The target is an RNA binding S1 domain protein from Actinomycetes.

Here is its sequence: MPHQDGAHSAWDLFVAGHEVGDVLIAPVTKAVPVGVFVRLSKTIEGLVHQDSLSGAPDVGDLLRVRIDEIDRTRRRVRLSAS

And here is the antibody Fv we start from: VH: DVQLQESGPSLVKPSQTLSLTCSVTGDSISSDIWSWIRKFPGNRLEYMGYVSNSGDTGYNPSLKSRISITRDTSKNQYYLDLNSVTTEDTATYYCANINPRYWGQGTLVTVSA VL: DIVLTQSPATLSVTPGNSVSLSCRASQSIDRLLHWYQQKSHESPRLLIKAATTRLSGIPSRFSGSGSGTDFTLSINSVETEDFGMYFCQQIPDGTFTFGGGTKLEIK

Predicted structure:
Amino acid sequence: MPHQDGAHSAWDLFVAGHEVGDVLIAPVTKAVPVGVFVRLSKTIEGLVHQDSLSGAPDVGDLLRVRIDEIDRTRRRVRLSAS
Amino acid sequence: DVQLQESGPSLVKPSQTLSLTCSVTGDSISSDIWSWIRKFPGNRLEYMGYVSNSGDTGYNPSLKSRISITRDTSKNQYYLDLNSVTTEDTATYYCANINPRYWGQGTLVTVSA
Amino acid sequence: DIVLTQSPATLSVTPGNSVSLSCRASQSIDRLLHWYQQKSHESPRLLIKAATTRLSGIPSRFSGSGSGTDFTLSINSVETEDFGMYFCQQIPDGTFTFGGGTKLEIK
């Protein structure tokens, strides 16, 4: 398929290819007090809040996550672990 | 204490389906994500795929037309079916969780006429 | 489609000497790489996760380094129990592929 000449950011492509409720297997990239960040694609990360975590995952652990919200203003994805 | 045990045939003929069972004790299979990994002669490892705590699967693209991983939560087991096997599928097959702390002992399956 | 290339394929060492095992990824995987050990007649064992984090119970003579595409597993003062196979594994790609392995054997 030919690519469009109009520039689409990696964020725009992610949003076009995903929706709230999607489930992914994603590795933890960083632990913070409120939860963990996971890698959703090469340049996109999402936050899993600790309220949905049953333990304290480390960097490199694979989690099953669901997209709860796509915040277009902050370009952030909020997730829950399941 | 979580334990995993593979079971199934040790010999399968070419073109048949290789079917294995992983029995899990000490935890519910609904609480983790479970994998199949195999080790070929010559010591090469291949990640085959997983089944999640909700039943979702992910497969190695090299196997995607031939592999099925399923589970039965009432028996606390999950399964590997690999269709249309050839002698190149001869390997030791392991079950393990996805962030693997628990492994089965492995079971050698030979594919031979 | 990430390929991991481990080198050397075989590494012969006298116990007490130190060694380094290489794993190279075909594209950047940041630090999302695991190292495993598999001794004869045993199941694989995770040694190092996320390139540098040694798991509890793994001897301190094992250490991991690197990020991006080049990764190293170092074993200071190899002991006889360390001989066997060592594998790297990438985890950001849902295929979770392993490298071809390095056999560590007695010289």

The structures and effects on binding are a prediction model's presumably reasonable guesses, and none has been measured.

Our first mutant is heavy Asn99Arg, numbering sequentially along each chain. In our template, the starting design, this CDR-H3 asparagine rests against target Asp61 and Leu62 and hydrogen bonds to the Leu62 backbone. Predicted affinity is far lower. No reliable binding pose emerges, but a long arginine probably cannot reproduce that close backbone contact.

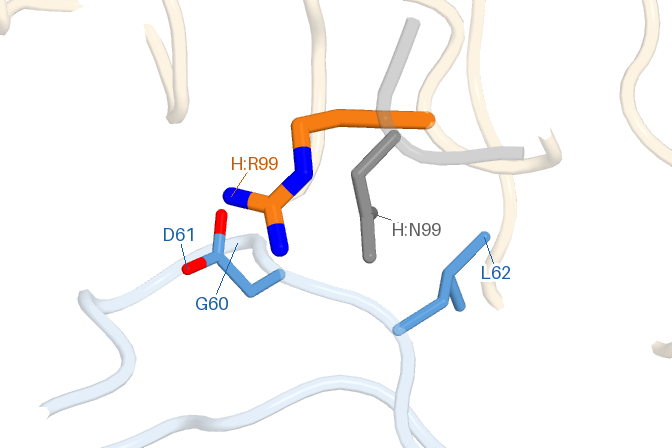
Heavy Asn99Arg laid onto the template's pose, with the old side chain gray, the new one orange, and target Gly60, Asp61 and Leu62 blue. Here and below, any dashes link polar atoms that lie close in one sampled model; the description keeps to bonds found in a majority of the models.

Now take tyrosine at the same site, heavy Asn99Tyr, together with heavy Asp56Ile, which replaces a CDR-H2 aspartate salt-bridged to target Arg64. The modelled interaction gets much weaker, and the antibody's placement becomes uncertain. Isoleucine cannot pair with a charge and tyrosine may be too bulky, so either could be responsible.

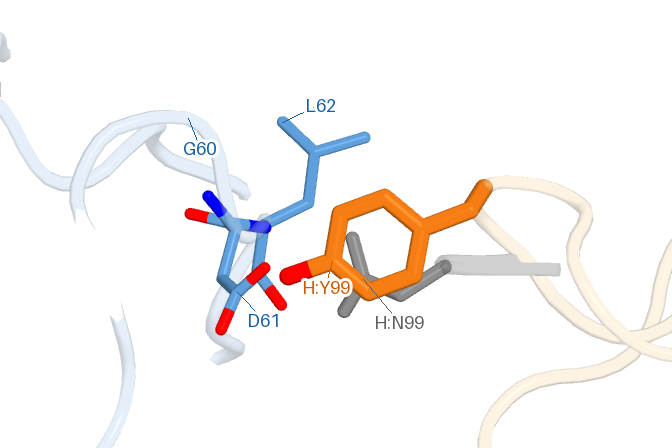
Heavy Asn99Tyr laid onto the template's pose, beside target Gly60, Asp61 and Leu62.

Over in CDR-L1, light Leu32 lies against target Pro27 and Arg39. What does light Leu32Asp do? It is predicted to destabilize the complex severely, leaving no trustworthy pose. Even with an arginine nearby, this spot seems to need a nonpolar side chain to cover the proline ring.

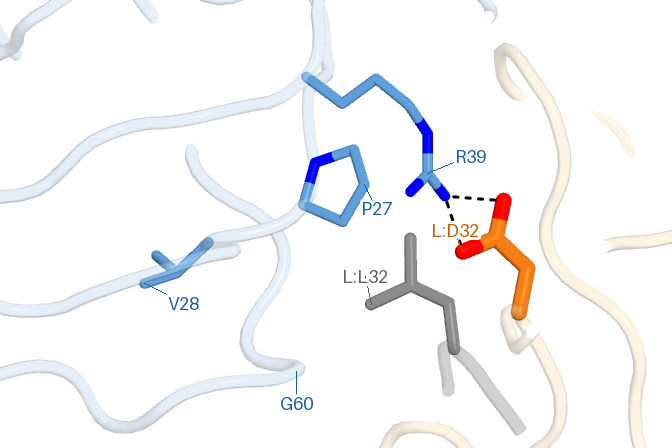
Light Leu32Asp with target Pro27, Val28, Arg39 and Gly60.

Heavy Asp56Gln with light Asp30Leu replaces aspartates that form salt bridges to target Arg64 and Arg39, respectively. The pair is strongly disfavored by the calculation. We have no dependable structure to inspect; lost charge pairing is a plausible cause, though the two sites need not matter equally.

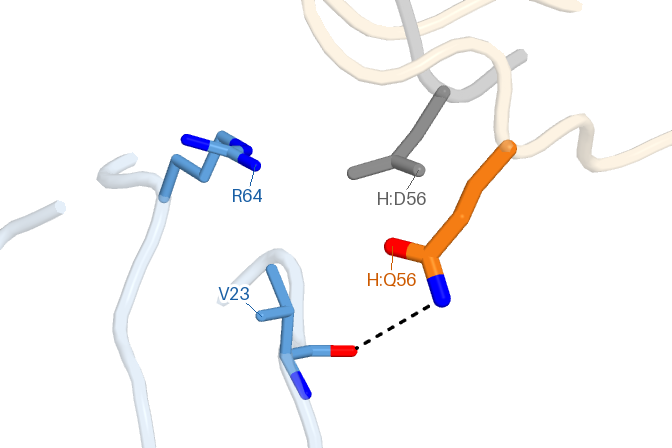
Heavy Asp56Gln with target Val23 and Arg64.

Next come heavy Tyr50Met, where the CDR-H2 ring leans on target Ile25, and heavy Asn99Leu, at the backbone contact with target Leu62. The predicted effect is strongly negative, and the binding mode is unresolved. Leucine is close to asparagine in size but cannot make its side-chain hydrogen bond. Losing the ring may also hurt.

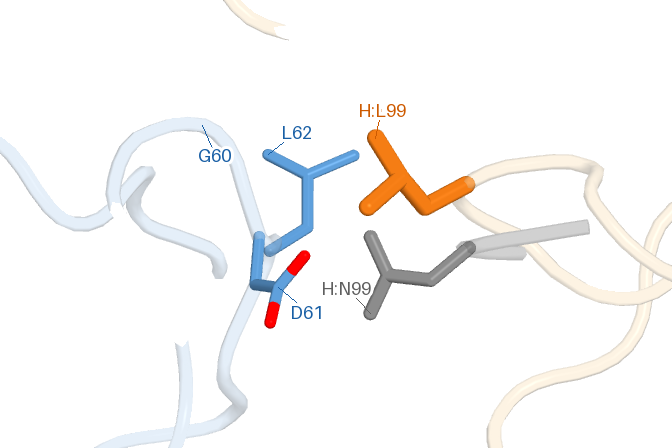
Heavy Asn99Leu laid onto the template's pose, near target Gly60, Asp61 and Leu62.

Heavy Ile98Glu changes a CDR-H3 residue touching target Leu62, while light Leu32Val shortens the side chain on target Pro27 and Arg39. Together they give much lower predicted affinity, with no clear pose. Burying a charge against leucine is probably costly, and valine may fall short of the proline.

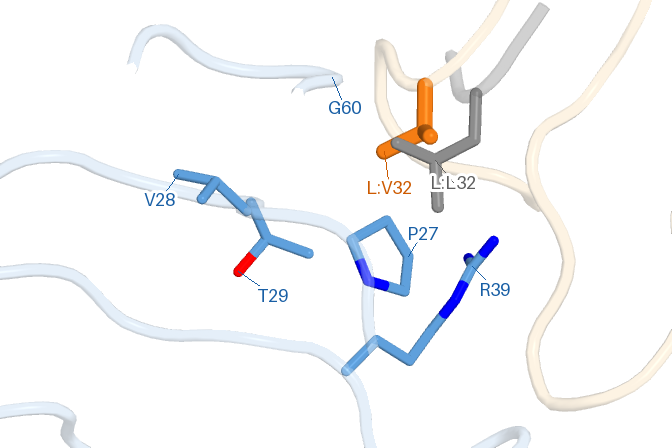
Light Leu32Val with target Pro27, Val28, Thr29, Arg39 and Gly60.

Back at the salt bridges to target Arg64 and Arg39, we have heavy Asp56Glu with light Asp30Gln. The modelled interaction gets weaker, though less drastically than with the earlier pair at these sites. The geometry is again uncertain. Keeping the charge at heavy 56 may soften the loss, but the light chain's substitution differs too.

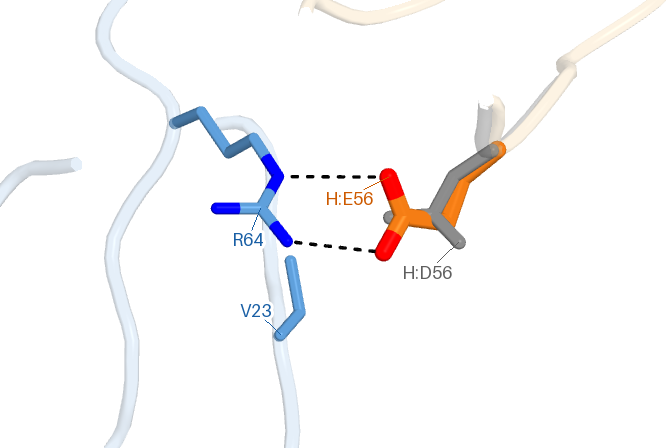
Heavy Asp56Glu with target Val23 and Arg64.

Heavy Asp56Asn turns the acid facing target Arg64 into an amide, and light Ser28Gly removes a CDR-L1 side chain that only grazes target Arg39. This mutant is predicted to destabilize the complex greatly, and its contacts cannot be assigned. Since asparagine keeps aspartate's shape, we might suspect the missing charge, although glycine could also loosen its loop.

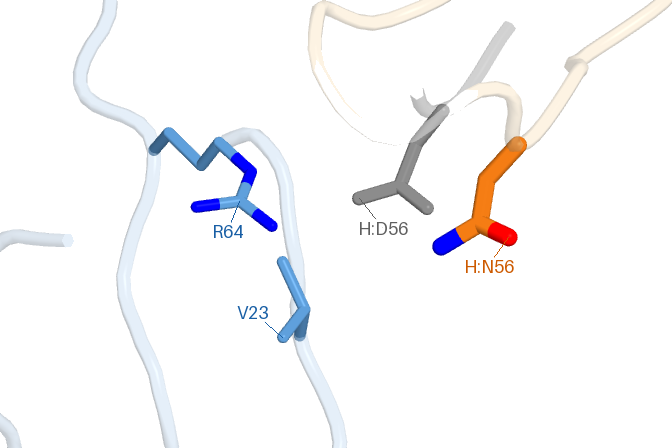
Heavy Asp56Asn with target Val23 and Arg64.

Now consider two smaller side chains: heavy Asn99Ser, at target Asp61 and Leu62, and light Leu32Val, at target Pro27 and Arg39. The calculation heavily disfavors them and settles on no convincing arrangement. Serine can hydrogen bond, but it may lack the reach, as may valine for its own contact.

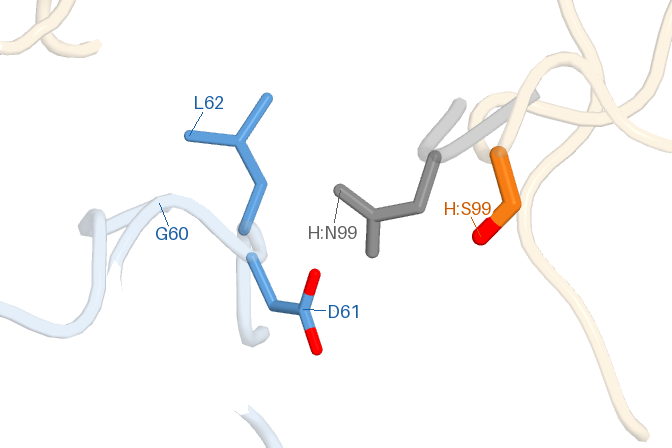
Heavy Asn99Ser laid onto the template's pose, beside target Gly60, Asp61 and Leu62.

Light Leu32Val also appears with heavy Ile33Met, at a CDR-H1 position that brushes target Ile25 and Arg64. Predicted affinity is far lower, and the pose is unreliable. Every mutant carrying this valine has fared badly, which casts suspicion on it, but it never appears alone.

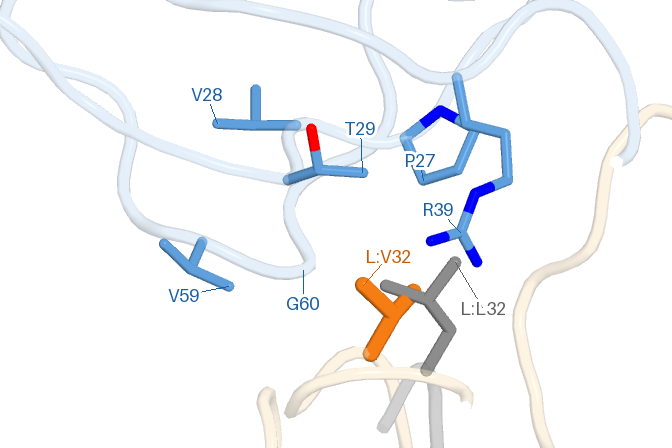
Light Leu32Val among target Pro27, Val28, Thr29, Arg39, Val59 and Gly60.

Heavy Ser54Ala removes a CDR-H2 hydroxyl that hydrogen bonds to target Arg64. With it comes light Leu55Met, in CDR-L2, where the leucine has no consistent target contact. The modelled interaction gets much stronger, and this mutant becomes the template. The alanine only skims Arg64, the methionine makes no lasting contact, and the light framework residue Lys49 now lies against target Gly60. The serine's hydrogen bond seems dispensable, but these contacts neither explain so large a gain nor tell us which change produces it.

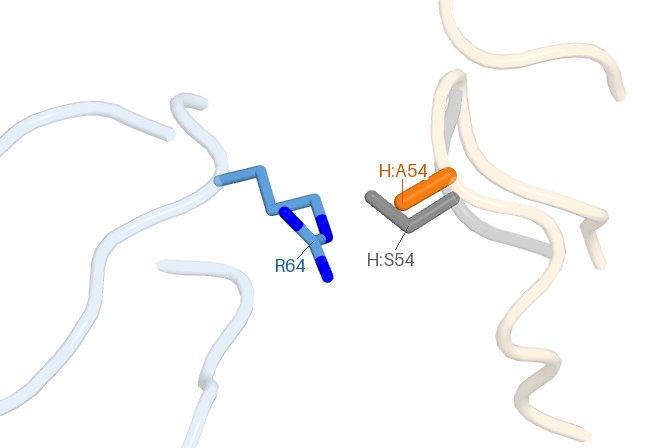
Heavy Ser54Ala with target Arg64.

Light Thr95Pro changes a CDR-L3 residue that has no regular partner on the target. The predicted effect is positive, so we carry it forward. The proline has no such partner either. Perhaps it stiffens the loop in a shape that suits neighboring interface residues.

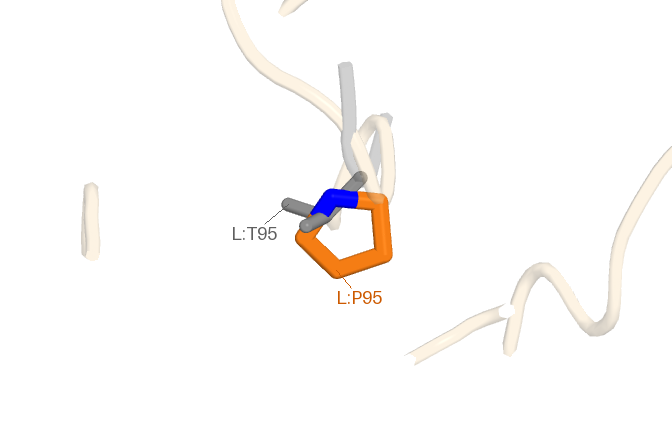
Light Thr95Pro, with no target residue close enough to be drawn.

On this template, heavy Tyr50Thr and light Phe96Leu replace rings resting on target Ile25 and Leu62, respectively. The pair is strongly disfavored by the calculation. Threonine hardly reaches Ile25, and the new leucine loses steady contact. Heavy Ile33 now meets Ile25, but light Lys49 comes off target Gly60 and light Pro92 off target Arg39. The smaller side chains probably leave this hydrophobic patch poorly covered.

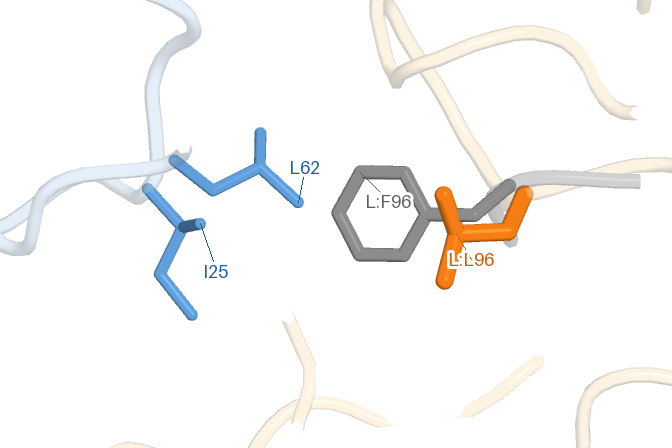
Light Phe96Leu with target Ile25 and Leu62.

In CDR-L1, light Leu32Phe enlarges the residue on target Pro27 and Arg39, and light Ile29Leu alters one that just brushes Arg39. Predicted affinity is lower. Yet the phenylalanine keeps the old contacts and adds target Val28, Thr29 and Gly60, while light Arg31 and Lys49 gain packing against target Val59 and Asp58. Meanwhile, Arg39 loses its touch with light 29 and its salt bridge to light Asp30. The changes may distort the loop, so more contact need not mean a better fit.

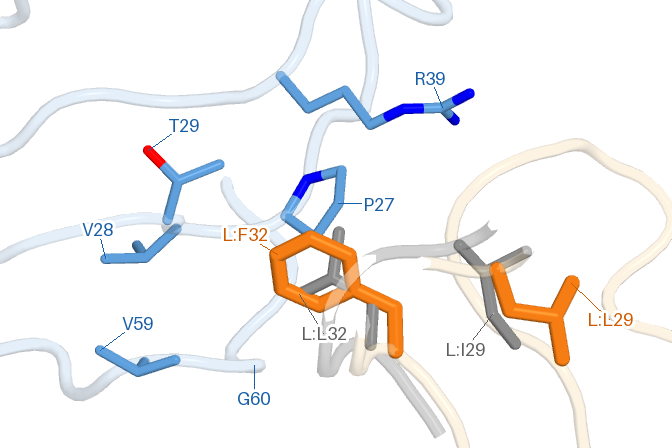
Light Leu32Phe and Ile29Leu with target Pro27, Val28, Thr29, Arg39, Val59 and Gly60.

Light Asp30Gly, on its own, removes the side chain salt-bridged to target Arg39. Predicted affinity is essentially unchanged, and we keep the template. Glycine makes no steady contact, and light Lys49 slips off target Gly60. This bridge apparently contributes little, which hints that heavy Asp56 matters more in the mutants that change both.

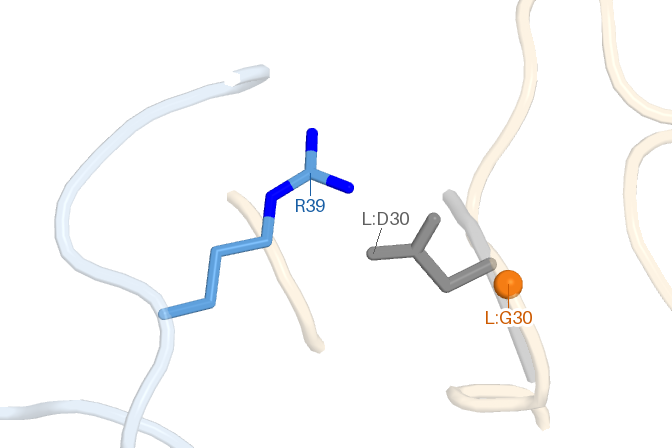
Light Asp30Gly with target Arg39.

Heavy Ile98Leu reshapes the residue on target Leu62, and light Pro92Glu replaces a CDR-L3 proline lying against target Arg39. The combination is predicted to stabilize the complex and becomes the template. Glutamate keeps the packing on Arg39 and adds a salt bridge. The new leucine spans target Ile25 and Leu62, as light Phe96 now does, although light Leu32 leaves Arg39 and light Ile91 leaves target Pro27. Charge pairing, fuller hydrophobic coverage or both could account for the gain.

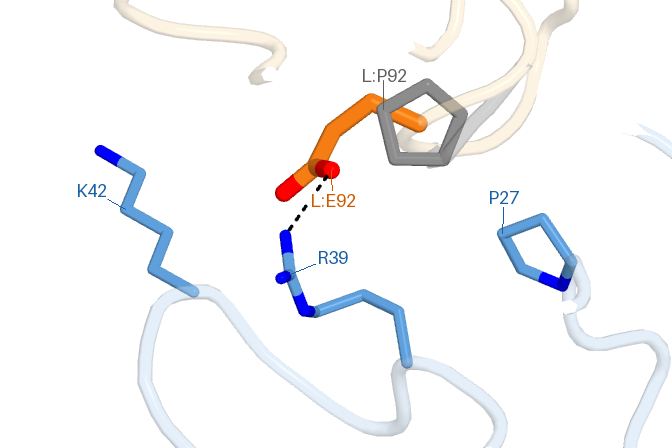
Light Pro92Glu with target Pro27, Arg39 and Lys42.

Light Gln27Phe changes a CDR-L1 residue that scarcely reaches target Lys42. The predicted effect is about neutral, so the template stays. Phenylalanine makes the same glancing contact, presumably too peripheral to matter.

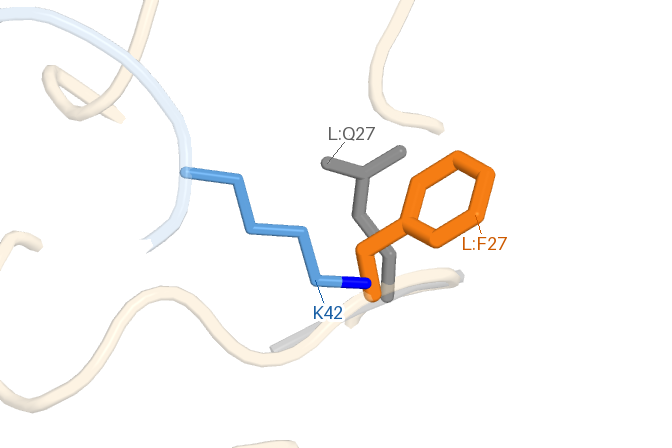
Light Gln27Phe with target Lys42.

The best design overall therefore carries heavy Ser54Ala and Ile98Leu with light Leu55Met, Pro92Glu and Thr95Pro, and its predicted affinity is far higher than the starting design's.

Here is its sequence: VH: DVQLQESGPSLVKPSQTLSLTCSVTGDSISSDIWSWIRKFPGNRLEYMGYVSNAGDTGYNPSLKSRISITRDTSKNQYYLDLNSVTTEDTATYYCANLNPRYWGQGTLVTVSA VL: DIVLTQSPATLSVTPGNSVSLSCRASQSIDRLLHWYQQKSHESPRLLIKAATTRMSGIPSRFSGSGSGTDFTLSINSVETEDFGMYFCQQIEDGPFTFGGGTKLEIK

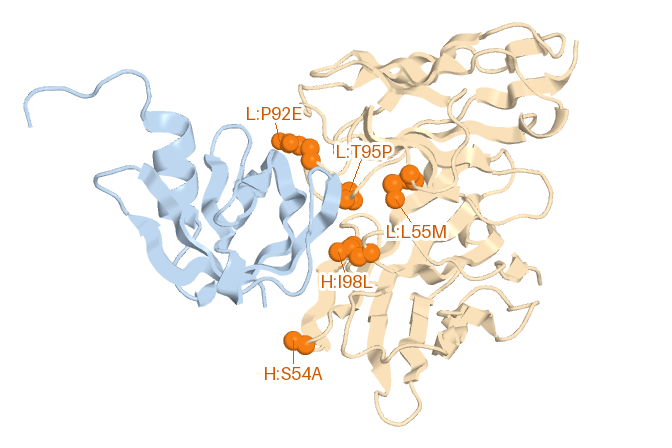
The whole final complex, target pale blue and binder pale orange, with side chains that differ from the start as orange spheres.

So what does this target want? The predictions favor generous hydrophobic cover for its Ile25 and Leu62, supplied by rings at heavy 50 and light 96, leucine at heavy 98 and isoleucine at light 91. They also favor leucine at light 32 over target Pro27, and asparagine at heavy 99 bonded to the target's Leu62 backbone.

Around that center, the favored design matches charges: heavy Asp56 with target Arg64, light Glu92 with target Arg39, and light Lys49 with target Asp58 and Asp61. Light 27 and 30 look more forgiving. Proline at light 95 is favored with no steady contact, as is the pairing of heavy Ala54 and light Met55 with very little.

The calculation argues most directly against arginine at heavy 99 and aspartate at light 32. From the paired changes, and so less certainly, it also argues against other replacements at those two sites, neutralizing heavy 56, charging heavy 98 or shrinking the two aromatic rings.